Mutating a nanobody against the KH-like domain of Der

The target was the KH-like domain of the GTPase Der from Nitratiruptor sp.: TWLPTGQLNRVIKEAQIRHQIPSYKGKPVKILYATQYDTKPPKIALVMNRPEGLHFSYKRYLANVLRENFDLEGTPIILRPRKRG

The starting binder was a nanobody (VHH) of 124 residues: QVQLQESGGGLVQAGGSLRLSCAASGRTFDIKSMGWFRQAPGKEREFVAAIRLSNGRTYDADSVKGRFAISRDNAKNTVYLQMNSLKPEDTAVYYCAASNLNTLRLSERLADYWGQGTQVTVSS

The two are predicted to dock like this:
């Protein structure tokens, strides 16, 4: 299943507002945008300023948000942090 | 374009009940979720309840859980908010909202369409 890119990014932005990503070594960590690059299961690149700061617990939170919003309960979702640039 | 029209507001005594309706018209096939928000004077607008139109699953705010119930008609163009055991603190303008996203966690940022609101006043 391909998630519409605009809807995917709206959900990711709202998720960060509801639960801010913790700072990493005193510096902010933000997901700048997301893009899906594969299906079965969905694989989503998270383009970030500091991908090394994305803890696995936050990845779990995002996966749960995506499952709820796109009706993907029980579906594995692969989130791959990537540096912008 | 989607238009949302609320109805059913009014004045009611504490402990009473009201049923709000919200009818959607226009390009309604794109709507995936609908819900209700409310705003009391001097307060921020707050989420009340939402329903996922595809499967009827609902989510209620803690402040109204057990007293309010959101539901939908068979055509999925009208949603209802049944409000029971009303308290003076439920007094607010109630707004219908709809989203193109299939979300139960509806927020002002995720809502694509809004009604003009209907006043609910609960007297003690």
């Amino acid at each position: 299943t391909w998630l519409p890119t605009g809807q995917l990014n709206r959900v990711i932005k709202e998720a960060q507002i509801r639960h801010q990503i913790p700072s990493y070594k005193g510096k902010p960590v933000k997901i700048l945008y997301a893009t899906q690059y594969d299906t079965k299961p969905p694989k989503i690149a998270l383009v970030m300023n500091r991908p090394e700061g994305l803890h696995f617990s936050y990845k779990r939170y995002l996966a749960n948000v995506l499952r709820e919003n796109f009706d993907l309960e029980g579906t594995p979702i692969i989130l791959r942090p990537r540096k912008r640039g | 374009q989607v238009q949302l029209q609320e109805s059913g507001g009014g004045l009611v005594q504490a402990g009473g009940s009201l049923r709000l309706s919200c009818a959607a018209s226009g390009r309604t096939f794109d709507i995936k979720s609908m819900g209700w928000f409310r705003q009391a004077p001097g307060k921020e607008r707050e989420f009340v309840a939402a329903i996922r139109l595809s499967n009827g699953r609902t989510y209620d705010a803690d402040s109204v859980k057990g007293r309010f119930a959101i539901s939908r008609d068979n055509a999925k163009n009208t949603v209802y908010l049944q409000m029971n055991s009303l308290k003076p603190e439920d007094t607010a303008v109630y707004y219908c909202a709809a989203s193109n996203l299939n979300t139960l966690r509806l927020s002002e940022r995720l809502a694509d369409y809004w009604g003009q609101g209907t006043q609910v006043t609960v007297s003690s």

The site comprised the target's helical residues Gln7, Arg10, Val11, Glu14, Ile17, Arg18, Glu68, Asn69 and Phe70, together with Asp71 and Glu73 in a loop. It thus offered charges of both signs alongside several nonpolar side chains. The nanobody approached it mainly through CDR3, with a contribution from CDR2. Residues are numbered sequentially along each chain, not by an antibody scheme.

All structures and outcomes here came from computation, with nothing measured at the bench. Each design carried one new mutation and was compared with the reference, meaning the best design up to that point, initially the starting nanobody.

1. R109G, in CDR3, scored below the reference. The binder's Arg109 had formed a salt bridge with the target's Glu14 and packed against Ile17. With glycine there, the prediction no longer settled on a reliable complex. Arginine offers both a charged tip and a hydrocarbon stem, which suits a place where an acidic residue lies next to a nonpolar one, and glycine offers neither.

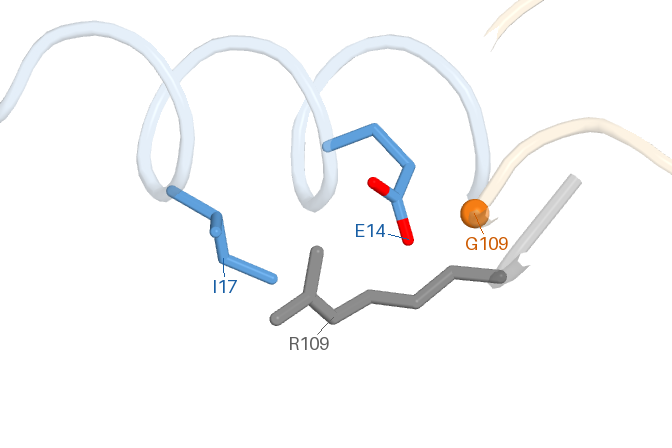
R109G near the target's Glu14 and Ile17, with the old side chain in gray, the new one in orange and target residues in blue. Here and below, any dashes link polar atoms that lie close in one sampled model; a bond that most other predictions lack is treated as absent in the text.

2. With L110I, also in CDR3, the design fell below the reference. The binder's Leu110 had lain against the target's Arg10 and Glu14 while its backbone hydrogen-bonded to Arg10. The isoleucine version could not be placed on the target with confidence. The two residues are isomers, but isoleucine branches at the beta carbon, next to the backbone, so the difference probably lay in shape.

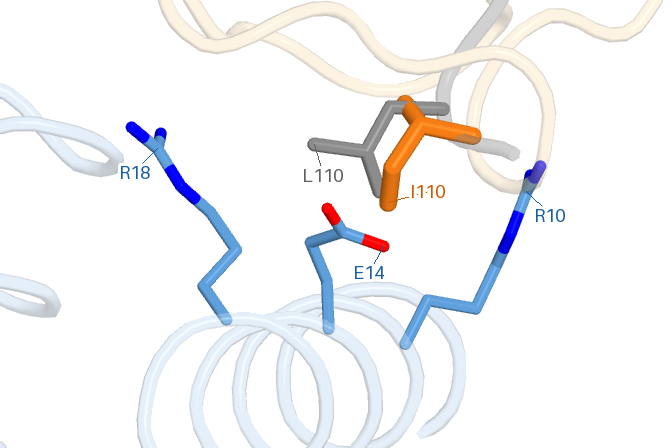
L110I with the target's Arg10, Glu14 and Arg18.

3. The CDR3 mutation R105N scored below the reference. The binder's Arg105 had packed on the target's Glu68 and formed a salt bridge with it, and had a backbone hydrogen bond to the target's Arg18. Asparagine removed a potentially repulsive charge near Arg18, yet left the binding mode uncertain. The reach and charge of arginine seem to have been worth more than that repulsion cost.

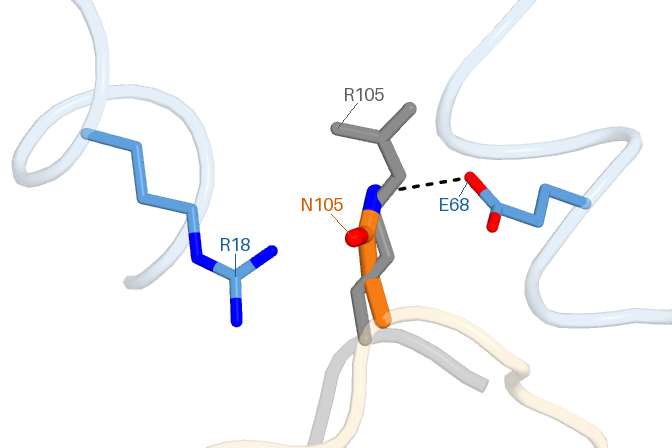
R105N with the target's Arg18 and Glu68.

4. N102Q, in CDR3, scored level with the reference and was not kept. The binder's Asn102 only grazed the target's Glu68, Asn69 and Asp71, and glutamine did the same. Moving the amide one carbon further out created no new interaction, in keeping with the unchanged result.

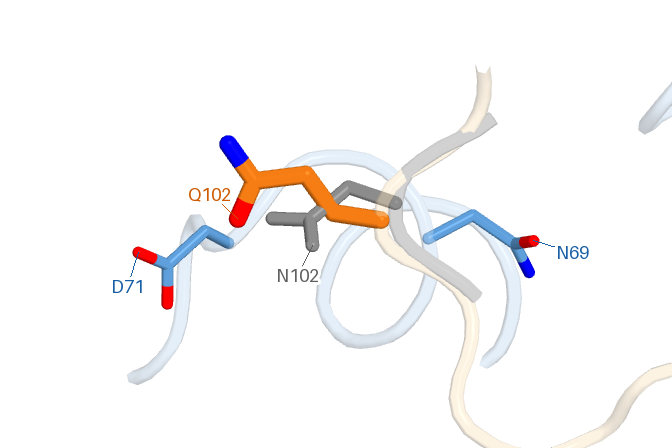
N102Q with the target's Asn69 and Asp71.

5. In CDR2, R52G gave a score below the reference. The binder's Arg52 had made a hydrogen bond to the backbone of the target's Glu68 and a salt bridge with Asp71. No dependable arrangement of the two proteins emerged with glycine. A guanidinium group can donate hydrogen bonds to a carbonyl and a carboxylate at once, and it probably anchored CDR2 at this acidic end of the site.

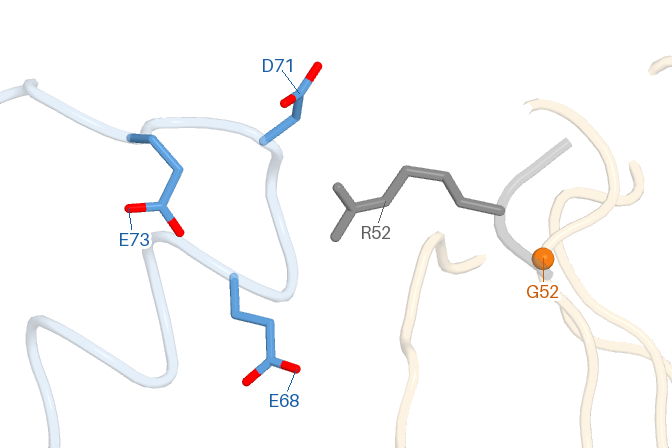
R52G with the target's Glu68, Asp71 and Glu73.

6. R109Y scored below the reference. In place of the binder arginine that paired with the target's Glu14 and rested on Ile17, tyrosine supplied a large, neutral ring, and the model gave no trustworthy complex. Taken with the glycine result, this suggested that bulk alone was insufficient and that the position needed positive charge, a flexible stem, or both.

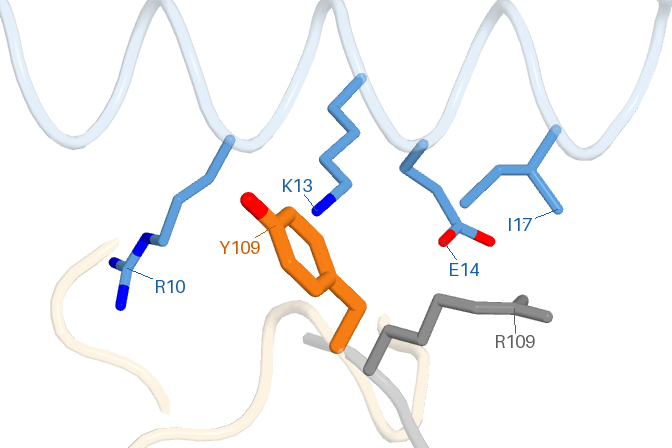
R109Y with the target's Arg10, Lys13, Glu14 and Ile17.

7. The design carrying L110V also came in below the reference. Where the binder's leucine had packed on the target's Arg10 and Glu14, valine left the docking in doubt. Valine is shorter than leucine and, like isoleucine, beta-branched. Both results fit the idea that leucine's more distant branch lay well against the hydrocarbon portions of those two charged side chains.

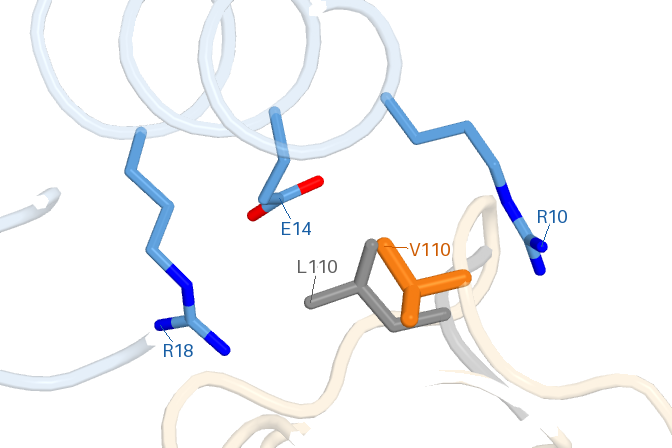
L110V with the target's Arg10, Glu14 and Arg18.

8. L104V, in CDR3, scored about even with the reference, which stayed in place. The binder's Leu104 had hardly reached the target's Glu68, whereas valine packed against it. The added contact brought no evident benefit, so a closer approach did not by itself make a better design.

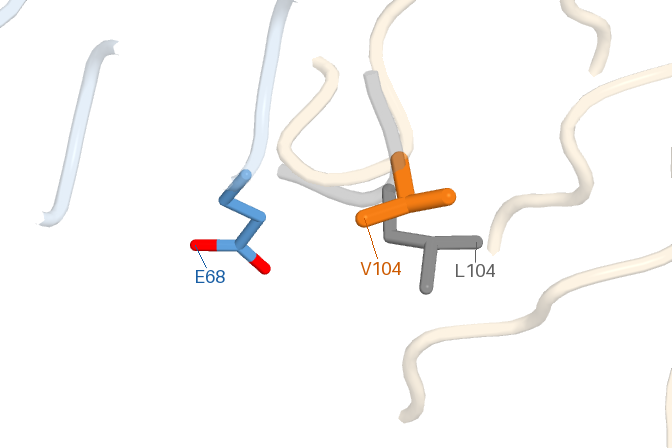
L104V with the target's Glu68.

9. N102H scored above the reference and replaced it. The binder's Asn102 had been at the fringe of the contact, but His102 packed on the target's Phe70 and Asp71 and formed a backbone-to-backbone hydrogen bond with Asn69. Elsewhere, the binder's Leu101 gained packing on Phe70 and Arg109 gained a backbone hydrogen bond to the target's Arg10, while Arg105 lost its salt bridge with Glu68. A flat, polar ring suits a surface that is part aromatic and part acidic, and it may have seated the loop in a way that neither amide did.

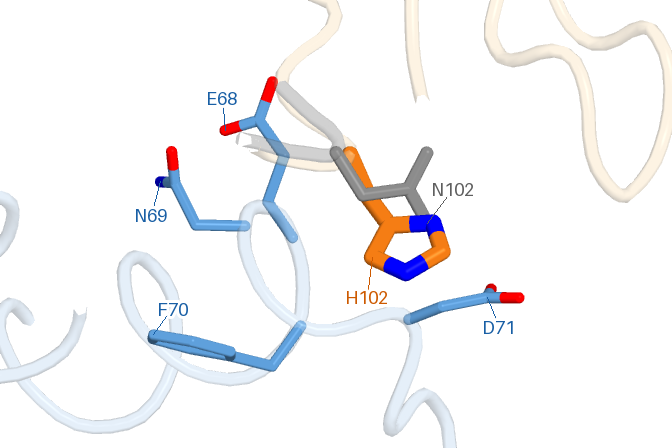
N102H with the target's Glu68, Asn69, Phe70 and Asp71.

10. R109G, now made alongside His102, scored below the new reference. The binder's Arg109 had held the salt bridge to the target's Glu14, the packing on Ile17 and the backbone bond to Arg10, although it sat near the like charge of Arg18. Glycine merely brushed Arg10 and Glu14. The binder's Arg105 recovered its salt bridge with Glu68, but that apparently could not make up for the losses.

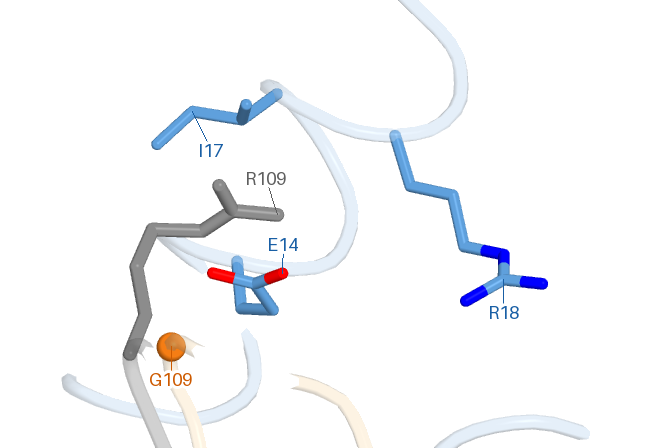
R109G with the target's Glu14, Ile17 and Arg18.

11. The CDR3 mutation T103R scored far below the reference. The binder's Thr103 had hydrogen-bonded to the target's Asn69, and with arginine no credible complex was predicted. Acidic target residues nearby did not guarantee a place for another positive charge. The likeliest reading is that the long side chain did not fit where a small hydroxyl-bearing one had.

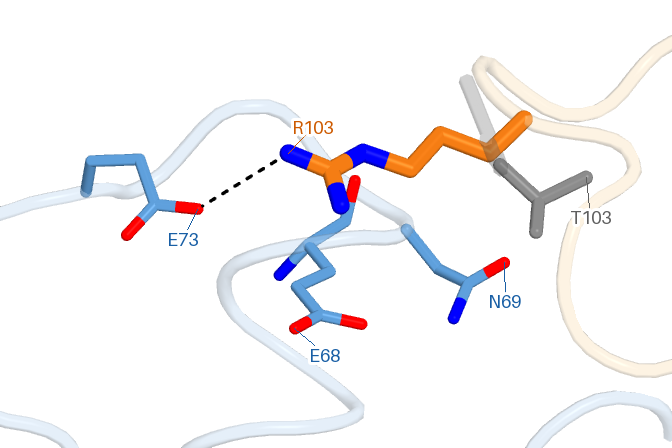
T103R with the target's Glu68, Asn69 and Glu73.

12. S54N, in CDR2, scored far above the reference and was carried forward with His102. The binder's Ser54 had hydrogen-bonded to the target's Asp71, and Asn54 did so too. An amide reaches further than a serine hydroxyl and might meet the carboxylate with better geometry, but the contacts did not explain so large a gain.

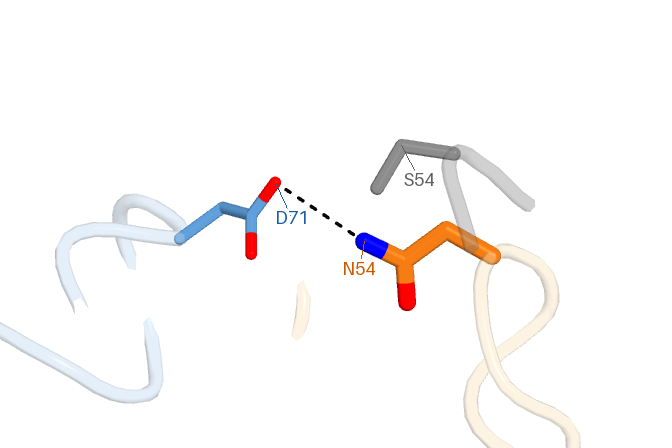
S54N with the target's Asp71.

13. L110D put the design far below the reference. The binder's Leu110 had still packed on the target's Arg10 and Glu14, with its backbone bonded to Arg10, and aspartate left no well-defined binding mode. A carboxylate could in principle pair with Arg10, but here it probably sat too near Glu14, and it gave up leucine's nonpolar surface. Charged target residues can call for a hydrophobic partner when the contact is with their stems.

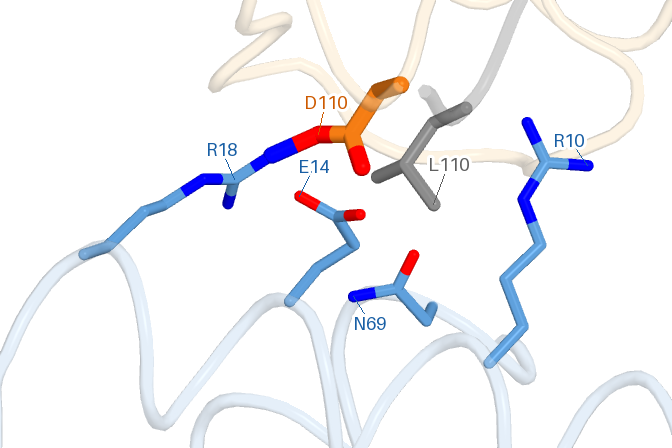
L110D with the target's Arg10, Glu14, Arg18 and Asn69.

14. For L101I, in CDR3, the score was below the reference. The binder's Leu101 had packed on the target's Gln7, Val11 and Phe70; isoleucine kept the first two but traded Phe70 for Asn69. The binder also gained hydrogen bonds from the Asn100 backbone to Gln7 and from Thr103 to Asn69, while losing one from the Leu104 backbone to Glu68. Leucine's fit against the aromatic ring may have mattered more than the new polar contacts, although several interactions shifted together.

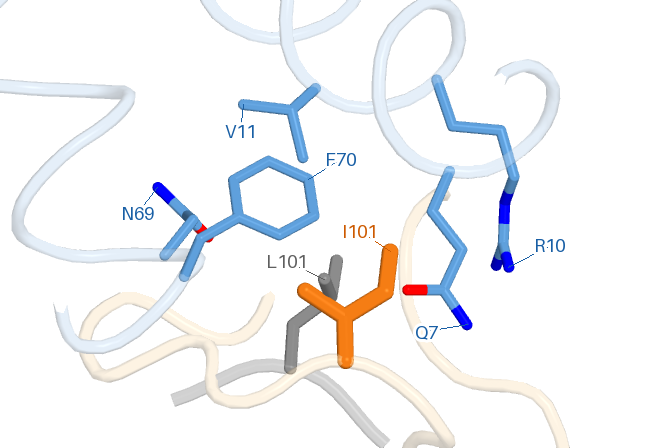
L101I with the target's Gln7, Arg10, Val11, Asn69 and Phe70.

15. N100Y, at the neighboring CDR3 position, scored below the reference. The binder's Asn100 made only glancing contact with the target's Gln7, and the larger tyrosine made no more. The ring found nothing new to pack against, and the contacts left the decline unexplained.

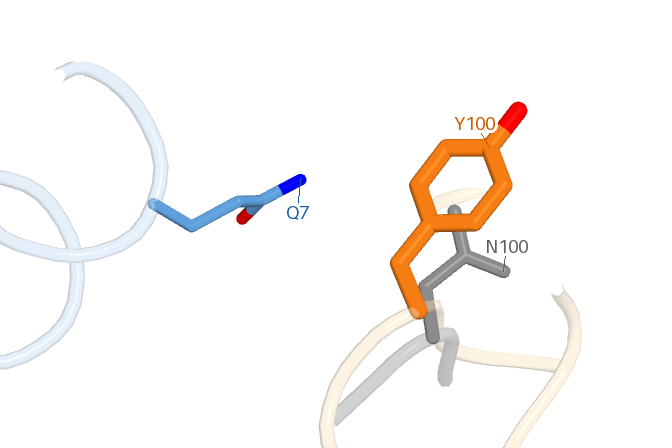
N100Y with the target's Gln7.

16. R109G, this time in the presence of both Asn54 and His102, scored far below the reference. Glycine retained the backbone hydrogen bond to the target's Arg10, and the binder's Leu110 gained packing on Val11, but the salt bridge with Glu14 and the contact with Ile17 were gone. Since the backbone bond survived, the loss pointed to the arginine side chain itself, which the gains at other positions had not made dispensable.

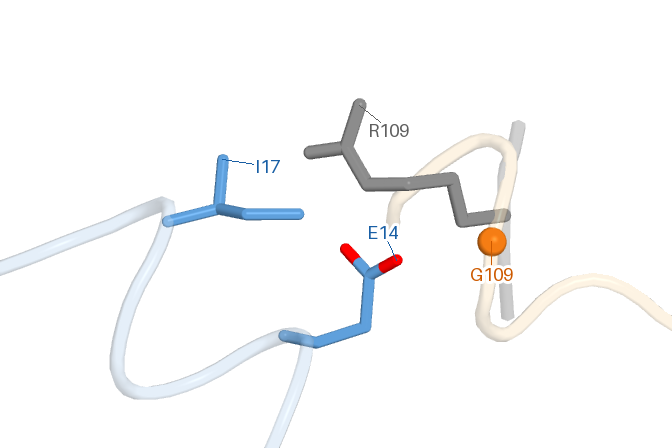
R109G with the target's Glu14 and Ile17.

17. T103S scored above the reference and was kept. In that reference the binder's Thr103 only skimmed the target's Glu68 and Asn69, whereas Ser103 made a hydrogen bond to Asn69. The binder's Arg105 also gained a backbone hydrogen bond and a salt bridge to Glu68, although Arg109 came close to the like charge of the target's Arg18. Serine keeps the hydroxyl and drops a methyl group, which may have let the loop settle closer. Together with T103R, this suggested a position with little spare room.

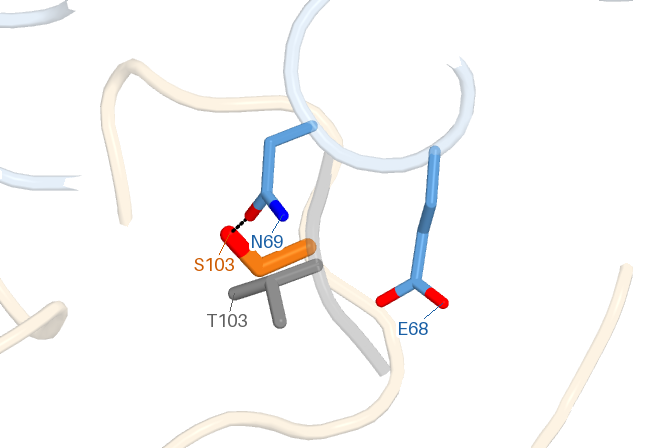
T103S with the target's Glu68 and Asn69.

The best design overall combined S54N, N102H and T103S. It scored far above the starting nanobody, and its interface was predicted with confidence.

Its sequence was: QVQLQESGGGLVQAGGSLRLSCAASGRTFDIKSMGWFRQAPGKEREFVAAIRLNNGRTYDADSVKGRFAISRDNAKNTVYLQMNSLKPEDTAVYYCAASNLHSLRLSERLADYWGQGTQVTVSS

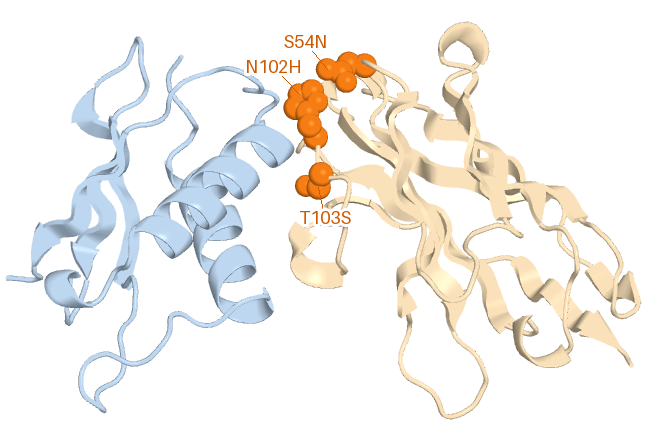
The whole final complex, with the target in pale blue, the binder in pale orange and the side chains that differ from the start as orange spheres.

Against the target surface running from Gln7 to Arg18, the predictions favored a mixture of charge pairing and closely fitted nonpolar side chains. The binder's Arg109 served both Glu14 and Ile17, Leu110 lay on Arg10 and Glu14, and Leu101 covered Gln7 and Val11 while reaching Phe70. The binder's Ser107 hydrogen-bonded to Glu14 and its Asp112 paired with Arg10, though neither was tested by mutation.

Against the target's Glu68 to Asp71, the predictions favored positive charges and hydrogen-bonding groups of the appropriate size: arginine at binder positions 52 and 105, asparagine at 54 facing Asp71, histidine at 102 against Phe70 and Asp71, and a small serine at 103 for Asn69. Position 104 accepted either leucine or valine. The predictions disfavored giving up any of the three interface arginines, putting beta-branched residues at 101 or 110, placing an acid at 110, and adding a bulky side chain at 100 or 103.